# Substitutions in a minibinder against an Actinomycetota response regulator

Target, a response regulator from Actinomycetota (possibly a single domain of it): MHASSELPRIVVVDDDRTIRDVVSLTLRSSGQIDVVGLAADGTEAMRVVDTEQPDVVLLDLMLGAERGTDLIPQLLRSAPRTMIAMMTSVPAELEELNSLRAGAFVYYEKTMLSALARFIADDLSLFQRALGGEDVVAPSSLRRRAEPTS

Starting minibinder, 79 residues: HRRREELDREFMKMVLSSMRKVWRIMLPIVEELIEEFEESGDDDEEEREFLEELRERLERRKEEYEEMFREFMEEYERR

In silico complex, binder last:
Amino acid sequence: MHASSELPRIVVVDDDRTIRDVVSLTLRSSGQIDVVGLAADGTEAMRVVDTEQPDVVLLDLMLGAERGTDLIPQLLRSAPRTMIAMMTSVPAELEELNSLRAGAFVYYEKTMLSALARFIADDLSLFQRALGGEDVVAPSSLRRRAEPTS
Amino acid sequence: HRRREELDREFMKMVLSSMRKVWRIMLPIVEELIEEFEESGDDDEEEREFLEELRERLERRKEEYEEMFREFMEEYERR
């Protein structure tokens, strides 16, 4: 368990074990993220999120037989201050708008992984200011798609 | 019915293409982390074994998805 109380606390929800391992390793290695839980499905996700009350849930859209966006209302009821961030292989042009309408704050494509810790830190700061009552503009996934490849 | 099948095929092409890219970019990320681990002089054998096993899983996933995409595109282009 991490000793740092200053880092964003994140739960990763993805049904693919290799993806969970790579994402967790990459985020932990950045030194900017405390990955406090991993979940392979909605049942595990609800349990872990309820227990950990994370700052961020990284939520895959395609969770086997489940759609990740269908979990969002339950997640927010259990952890109303958590930032729901999609992290998925499904391109943003197909599902970003629907995910935002379902309650996600931001949409990350898995191809953004090398810059993901920075994006999470920036977006969480924005999200927390919005919870505090500030008017904020969520960042565009299109801009972020271009940045990770450079 | 044929129109729905055409739209489903286009959707699957986009999703499969994206999944291929995911594996292609994740393998170098993990390889770089392995290099950093080795350069650090860390002698944690369990961590070394985990990292090597993860790299091997990624190589298999990358190869699997390259093959799946190739097979999909062969059938996609025939129709």

The site combines charged and nonpolar surfaces. Target Asp16, Arg17, Thr18 and Asp21 form a polar patch around the start of a helix, beside the hydrophobic target residues Ile19, Val22, Leu25 and Leu113. The site continues over the target loops bearing Lys110, Thr111 and Ser89 to Pro91, out to target Leu94. Binder helix 1 runs from target Leu94 to Leu25, while binder helix 2 covers the polar patch and the adjoining helix.

All structures and binding effects here are model predictions, and experiments might show something different. Each variant is built on and compared with the baseline, meaning the best design so far.

## 1. Met26Tyr

Where Met26Tyr is made, the binder's predicted affinity climbs. The original methionine, on helix 1, rests against target Ile19, Val22 and Leu113. Tyrosine keeps these partners, reaches target Lys110 and hydrogen-bonds to its backbone. The ring probably suits the nonpolar surroundings while the hydroxyl satisfies a polar group. Although binder Ser18 loses touch with target Pro91, this variant becomes the baseline.

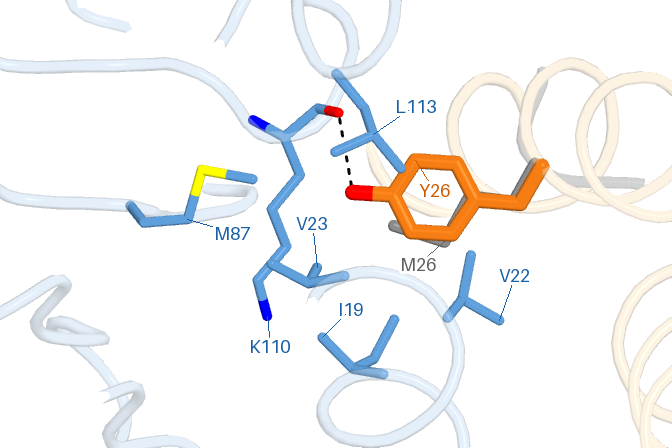
Met26Tyr, with the old side chain in gray, the new one in orange, and target Ile19, Val22, Lys110 and Leu113 among the residues in blue. Dashes in these pictures mark polar contacts in a single prediction; a bond that most other predictions lack is treated as absent in the text.

## 2. Met14Lys

Carrying Met14Lys, the design is expected to bind much like the baseline. On helix 1, methionine touches target Pro91 and Leu94, whereas lysine retains only Leu94. Its hydrocarbon stem may stand in adequately for methionine. The substitution is not kept.

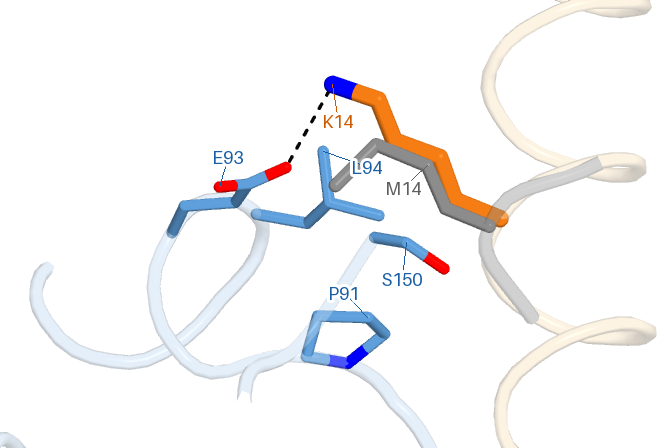
Met14Lys beside target Pro91, Glu93 and Leu94.

## 3. Met14Pro

The Met14Pro change seems to do nothing to predicted binding. Proline preserves the contacts with target Pro91 and Leu94, and binder Val15 picks up target Val90. Proline usually strains a helix, but no net cost shows here. The baseline keeps methionine.

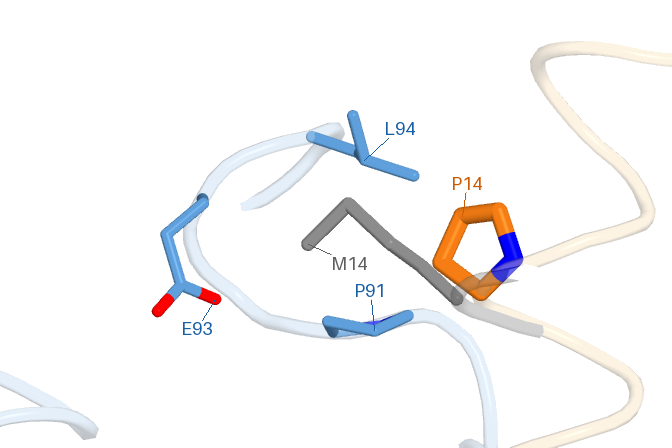
Met14Pro with target Pro91, Glu93 and Leu94.

## 4. Glu10Ile, Met14Lys and Arg61Lys

With Glu10Ile, Met14Lys and Arg61Lys in place, computed affinity is preserved. Position 10 on helix 1 has no lasting contact in either form, and binder Lys14 again holds target Leu94 while releasing Pro91. On helix 2, Lys61 supplies the same charge as arginine and maintains the salt bridge to target Asp16. The baseline is unchanged.

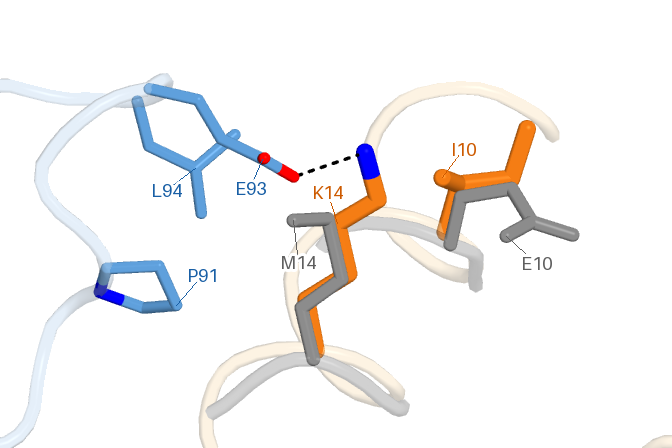
Met14Lys and Glu10Ile, shown with target Pro91, Glu93 and Leu94.

## 5. Arg57Ile

Carrying Arg57Ile, the design is predicted to be a far weaker binder than the baseline. This helix 2 arginine forms a salt bridge with target Asp21 and a hydrogen bond with target Thr18, despite lying near the positive target Arg17. Isoleucine merely leans on Thr18. Losing the polar bonds apparently costs much more than relieving the repulsion returns, so arginine stays.

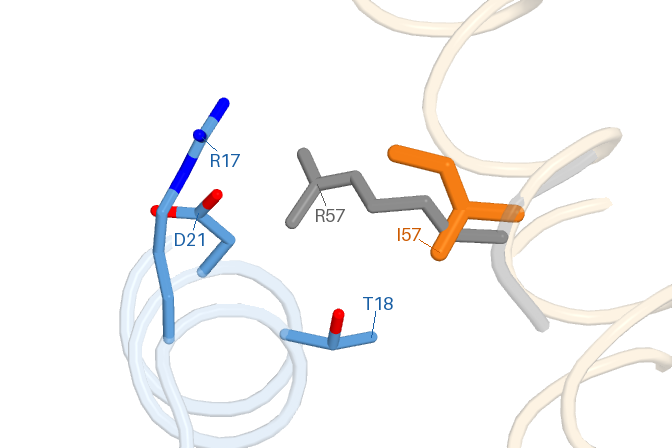
Arg57Ile with target Arg17, Thr18 and Asp21.

## 6. Leu33Pro, Phe50Leu and Leu51Gly

Together, Leu33Pro, Phe50Leu and Leu51Gly seem to hurt modelled binding severely. In the baseline, Leu33 on helix 1 and Leu51 on helix 2 meet target Leu25, and binder Phe50 lies against target Asp21. The variant cannot be placed reliably on the target, leaving its contacts unknown. Proline and glycine could destabilize both helices, but no single substitution can be blamed, and all are dropped.

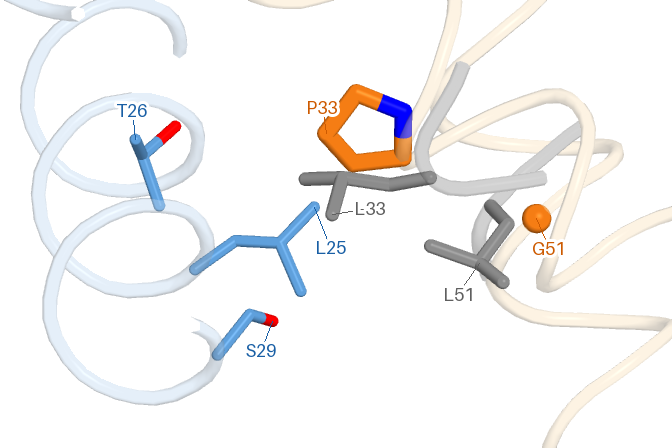
Leu33Pro and Leu51Gly, overlaid on the earlier design's pose, with target Leu25, Thr26 and Ser29.

## 7. Phe11Tyr, Leu58Thr and Arg61Lys

Where Phe11Tyr, Leu58Thr and Arg61Lys are made, predicted affinity rises. On helix 1, Phe11 touches target Val90 and Leu94; tyrosine keeps Leu94 and adds a hydrogen bond to target Glu95. On helix 2, the smaller Thr58 only grazes target Thr18 and Val22, which leucine covered, and binder Lys61 still pairs with target Asp16.

Other contacts shift too. Binder Ser18, Trp23 and Tyr26 gain target Pro91, Asp16 and Val23, respectively, while binder Met14, Met19 and Leu51 lose target Pro91, Ser89 and Leu25. The new hydrogen bond is a plausible contributor, but its effect is not isolated. All three substitutions enter the baseline.

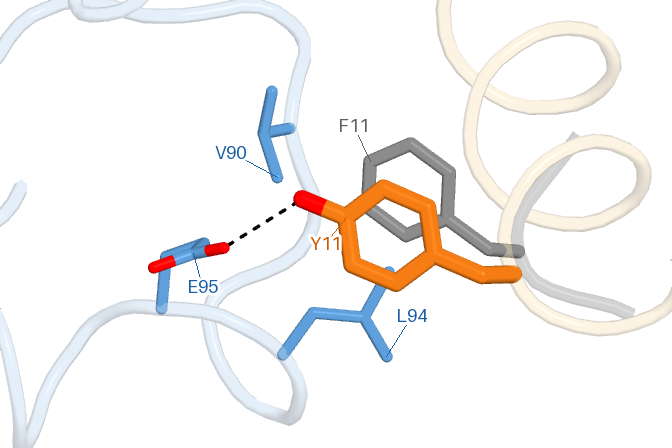
Phe11Tyr with target Val90, Leu94 and Glu95.

## 8. Tyr11Phe, Tyr26Asn and Glu53Arg

Carrying Tyr11Phe, Tyr26Asn and Glu53Arg, the design is expected to bind far more weakly than the baseline. Binder Phe11 gives up the hydrogen bond to target Glu95. The short Asn26 reaches only target Val22, losing tyrosine's other contacts and its bond to the target Lys110 backbone. On helix 2, reversing the charge at position 53 removes a salt bridge to target Arg17, and binder Val15 also parts from target Met62. Any of these losses may contribute, and the variant is discarded.

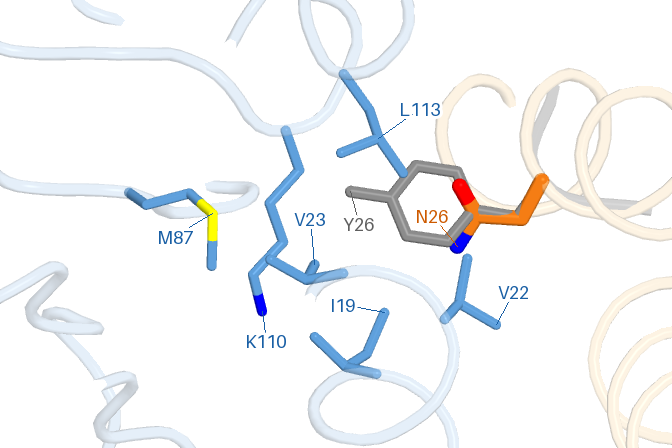
Tyr26Asn with target Ile19, Val22, Val23, Lys110 and Leu113.

## 9. Leu54Lys

The Leu54Lys change appears to hurt predicted binding greatly. This helix 2 leucine sits against target Asp21 and Val22. Lysine forms a salt bridge with Asp21, but leaves target Val22 and brings positive charge close to target Arg17. Binder Arg57 meanwhile loses its own bridge to Asp21. The new ion pair thus seems to displace an existing one at the price of nonpolar contact, which binder Leu51 regaining target Leu25 does not offset. Leucine stays.

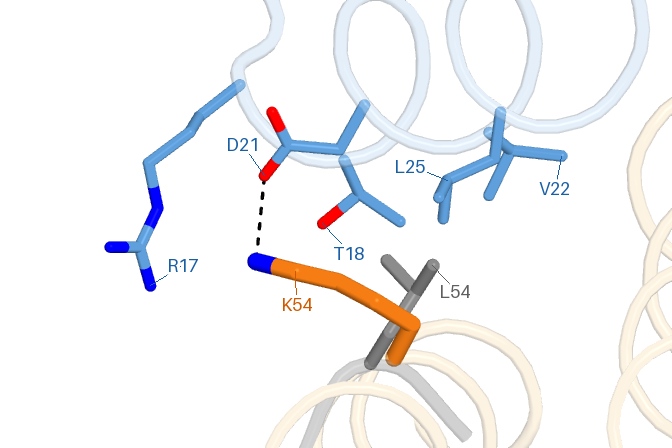
Leu54Lys with target Arg17, Thr18, Asp21, Val22 and Leu25.

## 10. Ser18Gln, Leu33Phe and Glu47Arg

Where Ser18Gln, Leu33Phe and Glu47Arg are made, modelled affinity holds steady. On helix 1, Gln18 trades serine's hydrogen bond to the target Ser89 backbone for one to target Glu109, and touches target Ser89, Pro91 and Thr111. Binder Phe33 extends beyond target Leu25 to Thr26 and Ser29. Position 47 on helix 2 only skims the target in either form, and binder Leu51 regains target Leu25. The broader contact brings no clear advantage, so the baseline stands.

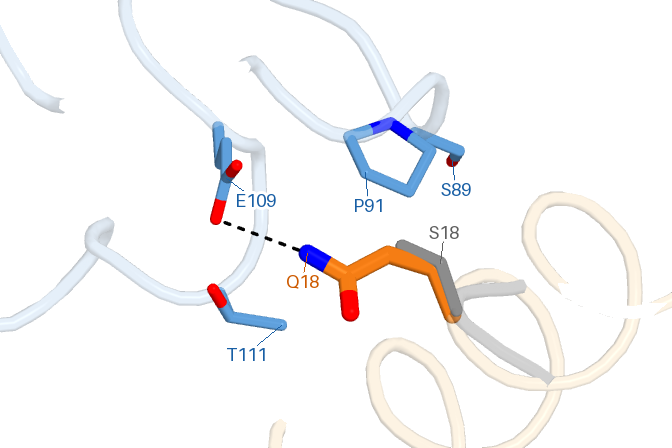
Ser18Gln with target Ser89, Pro91, Glu109 and Thr111.

## 11. Tyr26Arg

Carrying Tyr26Arg, the design is predicted to be a much weaker binder than the baseline. Tyrosine fits among target Ile19, Val22, Val23, Lys110 and Leu113, while the arginine variant has no dependable bound arrangement. A charged group is probably costly in this largely hydrophobic pocket, though no new contacts are available to confirm that. Tyrosine is retained.

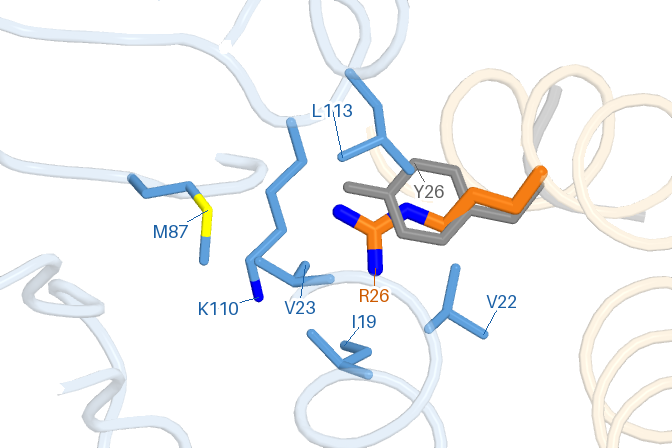
Tyr26Arg with target Ile19, Val22, Val23, Lys110 and Leu113.

## 12. Met14Lys

On the current baseline, the Met14Lys change seems to leave computed binding alone. Both side chains touch target Leu94, and lysine now also forms a salt bridge with target Glu93. An ion pair near the edge of an interface may gain little over interacting with water, which would fit this result. It is not adopted.

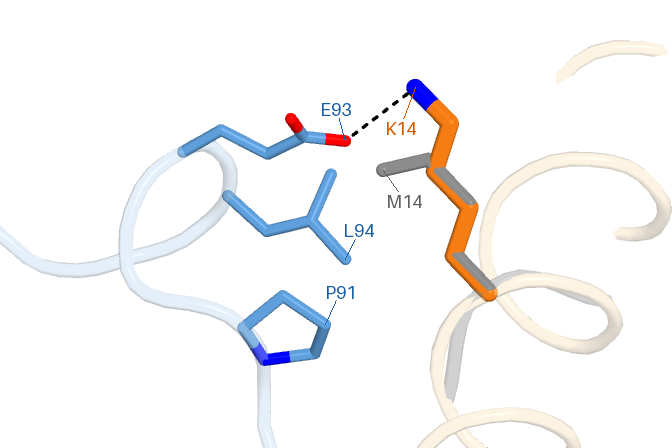
Met14Lys alongside target Pro91, Glu93 and Leu94.

## 13. Met14Lys, Leu33Phe and Glu36Arg

With Met14Lys, Leu33Phe and Glu36Arg, all on helix 1, predicted affinity stays about level. Binder Lys14 again pairs with target Glu93, and binder Phe33 adds target Thr26 and Ser29. Position 36 makes no persistent contact with either charge, while binder Arg57 settles against target Thr18. The contacts do not explain why these additions yield nothing, and none of the substitutions is kept.

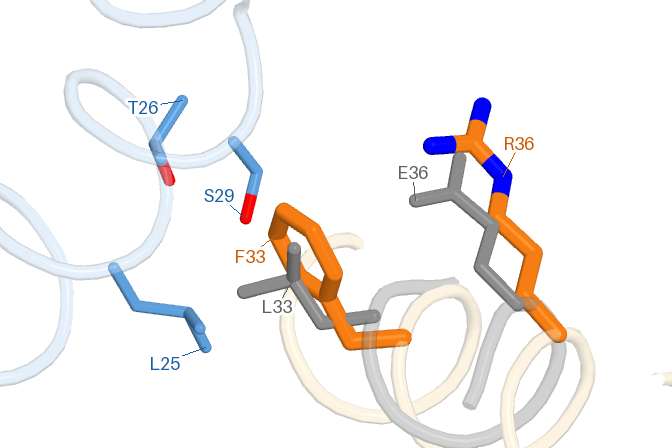
Leu33Phe and Glu36Arg with target Leu25, Thr26 and Ser29.

## 14. Met14Lys, Ser18Asn and Met68Glu

Carrying Met14Lys, Ser18Asn and Met68Glu, the design is expected to bind about as well as the baseline. Binder Asn18 preserves serine's hydrogen bond to the target Ser89 backbone and its contact with target Pro91, so it seems to do the same job. Binder Lys14 bridges to target Glu93 while staying on Leu94. Position 68 on helix 2 has no regular target partner before or after. The baseline remains.

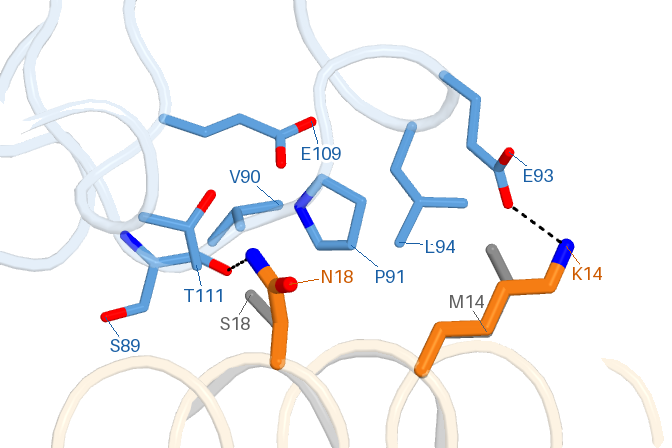
Ser18Asn and Met14Lys with target Ser89, Pro91, Glu93 and Leu94.

## 15. Leu33Phe

By itself, the Leu33Phe change seems to make no difference to predicted binding. Leucine touches target Leu25, and the larger ring also covers target Thr26 and Ser29. These small polar residues may offer little hydrophobic reward, consistent with variants 10 and 13. Leucine stays.

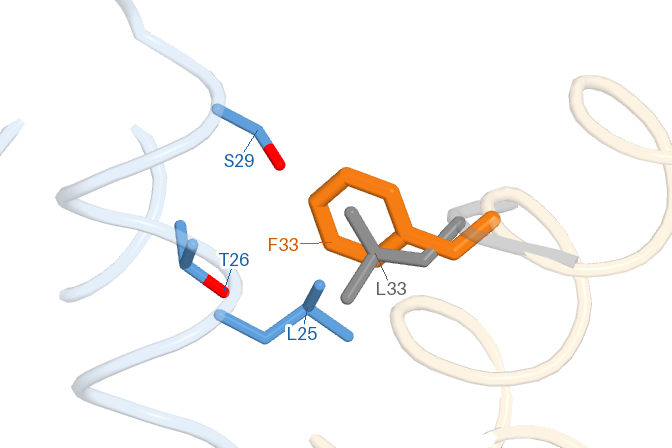
Leu33Phe with target Leu25, Thr26 and Ser29.

## 16. Ser18Gln

Where Ser18Gln is made alone, computed affinity is preserved. Glutamine lies against target Ser89 and Pro91, and its hydrogen bond goes to target Glu109 instead of the Ser89 backbone. This looks like an even exchange of polar partners, and the baseline keeps serine.

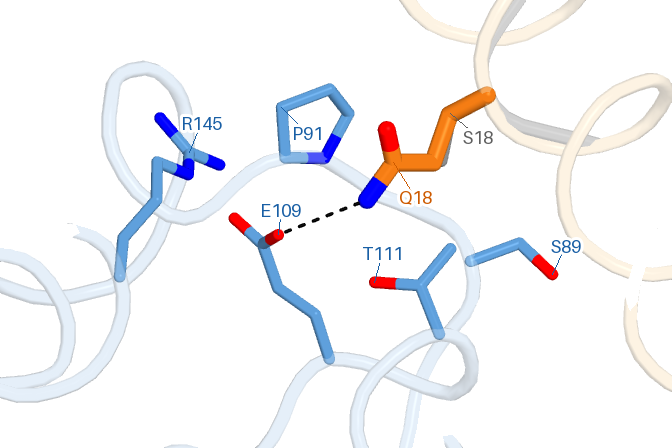
Ser18Gln beside target Ser89, Pro91, Glu109 and Thr111.

## 17. Met14Lys, Glu47Arg and Glu53Asp

Carrying Met14Lys, Glu47Arg and Glu53Asp, the design is predicted to bind much as the baseline does. Binder Lys14 touches only target Leu94, and binder Arg47 just brushes target Leu25 and Ser29. The shorter Asp53 loses glutamate's salt bridge and scarcely reaches target Arg17. That bridge may therefore be dispensable, unless the other substitutions compensate. Nothing is carried forward.

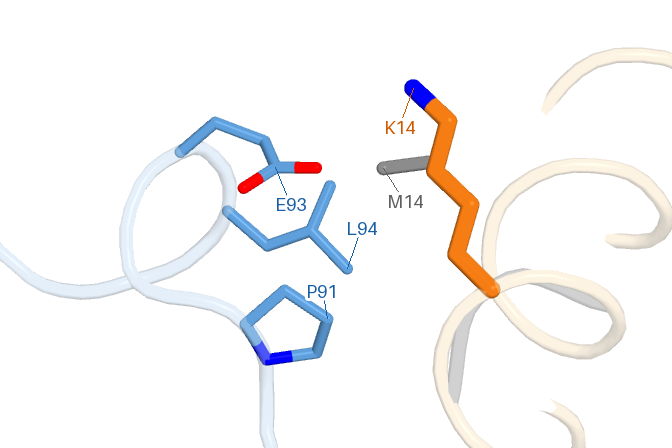
Met14Lys with target Pro91, Glu93 and Leu94.

## 18. Tyr26Gln, Glu47Arg and Phe50Tyr

The combination of Tyr26Gln, Glu47Arg and Phe50Tyr seems to hurt modelled binding. Binder Gln26 retains only target Val22 and lacks the bond to the target Lys110 backbone. Binder Tyr50 keeps phenylalanine's contacts with target Asp21 and Leu25 and adds a hydrogen bond to Asp21. Binder Arg47 remains marginal, and the binder's own Val22 gains target Ser89. The poorly filled pocket at position 26 is a likely cause, though not an isolated one. The variant is set aside.

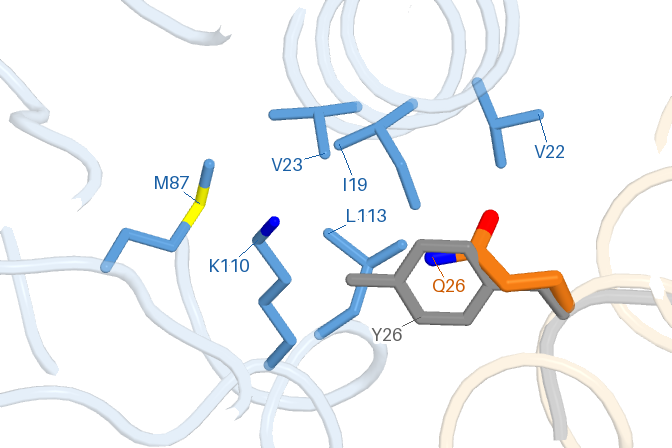
Tyr26Gln with target Ile19, Val22, Val23, Lys110 and Leu113.

## 19. Lys21Ser, Trp23Tyr and Glu53Met

Where Lys21Ser, Trp23Tyr and Glu53Met are made, predicted affinity falls. On helix 1, Ser21 hardly reaches target Thr111, where lysine rested. Binder Trp23 spans target Asp16, Thr18 and Ile19; tyrosine keeps Ile19 and hydrogen-bonds to Asp16 but leaves Thr18. Binder Met53 cannot pair with target Arg17, and binder Arg57 loses its hydrogen bond to target Thr18. The losses around Thr18 may matter, but the effects cannot be separated. The baseline is retained.

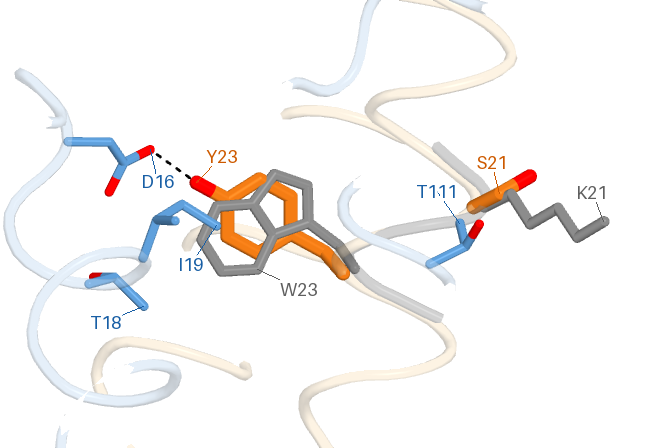
Trp23Tyr and Lys21Ser with target Asp16, Thr18, Ile19 and Thr111.

## The resulting design

The best design is variant 7, which differs from the start by Phe11Tyr, Met26Tyr, Leu58Thr and Arg61Lys. It is predicted to bind better than the starting design, and its interface is modelled with confidence.

Final sequence: HRRREELDREYMKMVLSSMRKVWRIYLPIVEELIEEFEESGDDDEEEREFLEELRERTERKKEEYEEMFREFMEEYERR

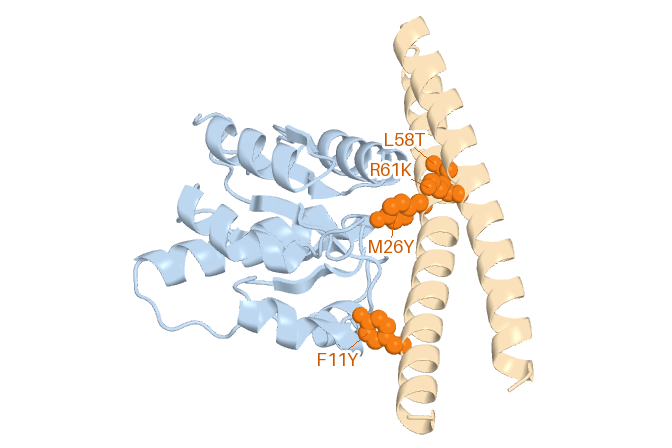
The whole final complex, with the target in pale blue, the binder in pale orange and the side chains that differ from the start as orange spheres.

## What this target wants from a binder

The predictions most clearly favor tyrosine at binder position 26, where a ring fits among target Ile19, Val22, Val23 and Leu113 and a hydroxyl can reach the target Lys110 backbone. On helix 2, they favor a nonpolar Leu54 against target Val22, alongside an Arg57 free to bond with target Thr18 and Asp21. Binder Tyr11, Thr58 and Lys61 are favored as a set, with the tyrosine bonding to target Glu95 and the lysine pairing with target Asp16. Support for keeping binder Lys21, Trp23 and an acidic residue at 53 likewise comes only from combined substitutions.

Elsewhere the predictions are permissive. Binder position 14 accepts methionine, lysine or proline, position 18 accepts serine, asparagine or glutamine, and position 33 accepts leucine or phenylalanine. Extra contacts at these positions bring no clear computed gain.

The predictions disfavor positive charge at binder positions 26 and 54, and a nonpolar replacement for Arg57. Less directly, they also argue against amide side chains at 26, and against placing helix-destabilizing residues together at 33 and 51, near target Leu25.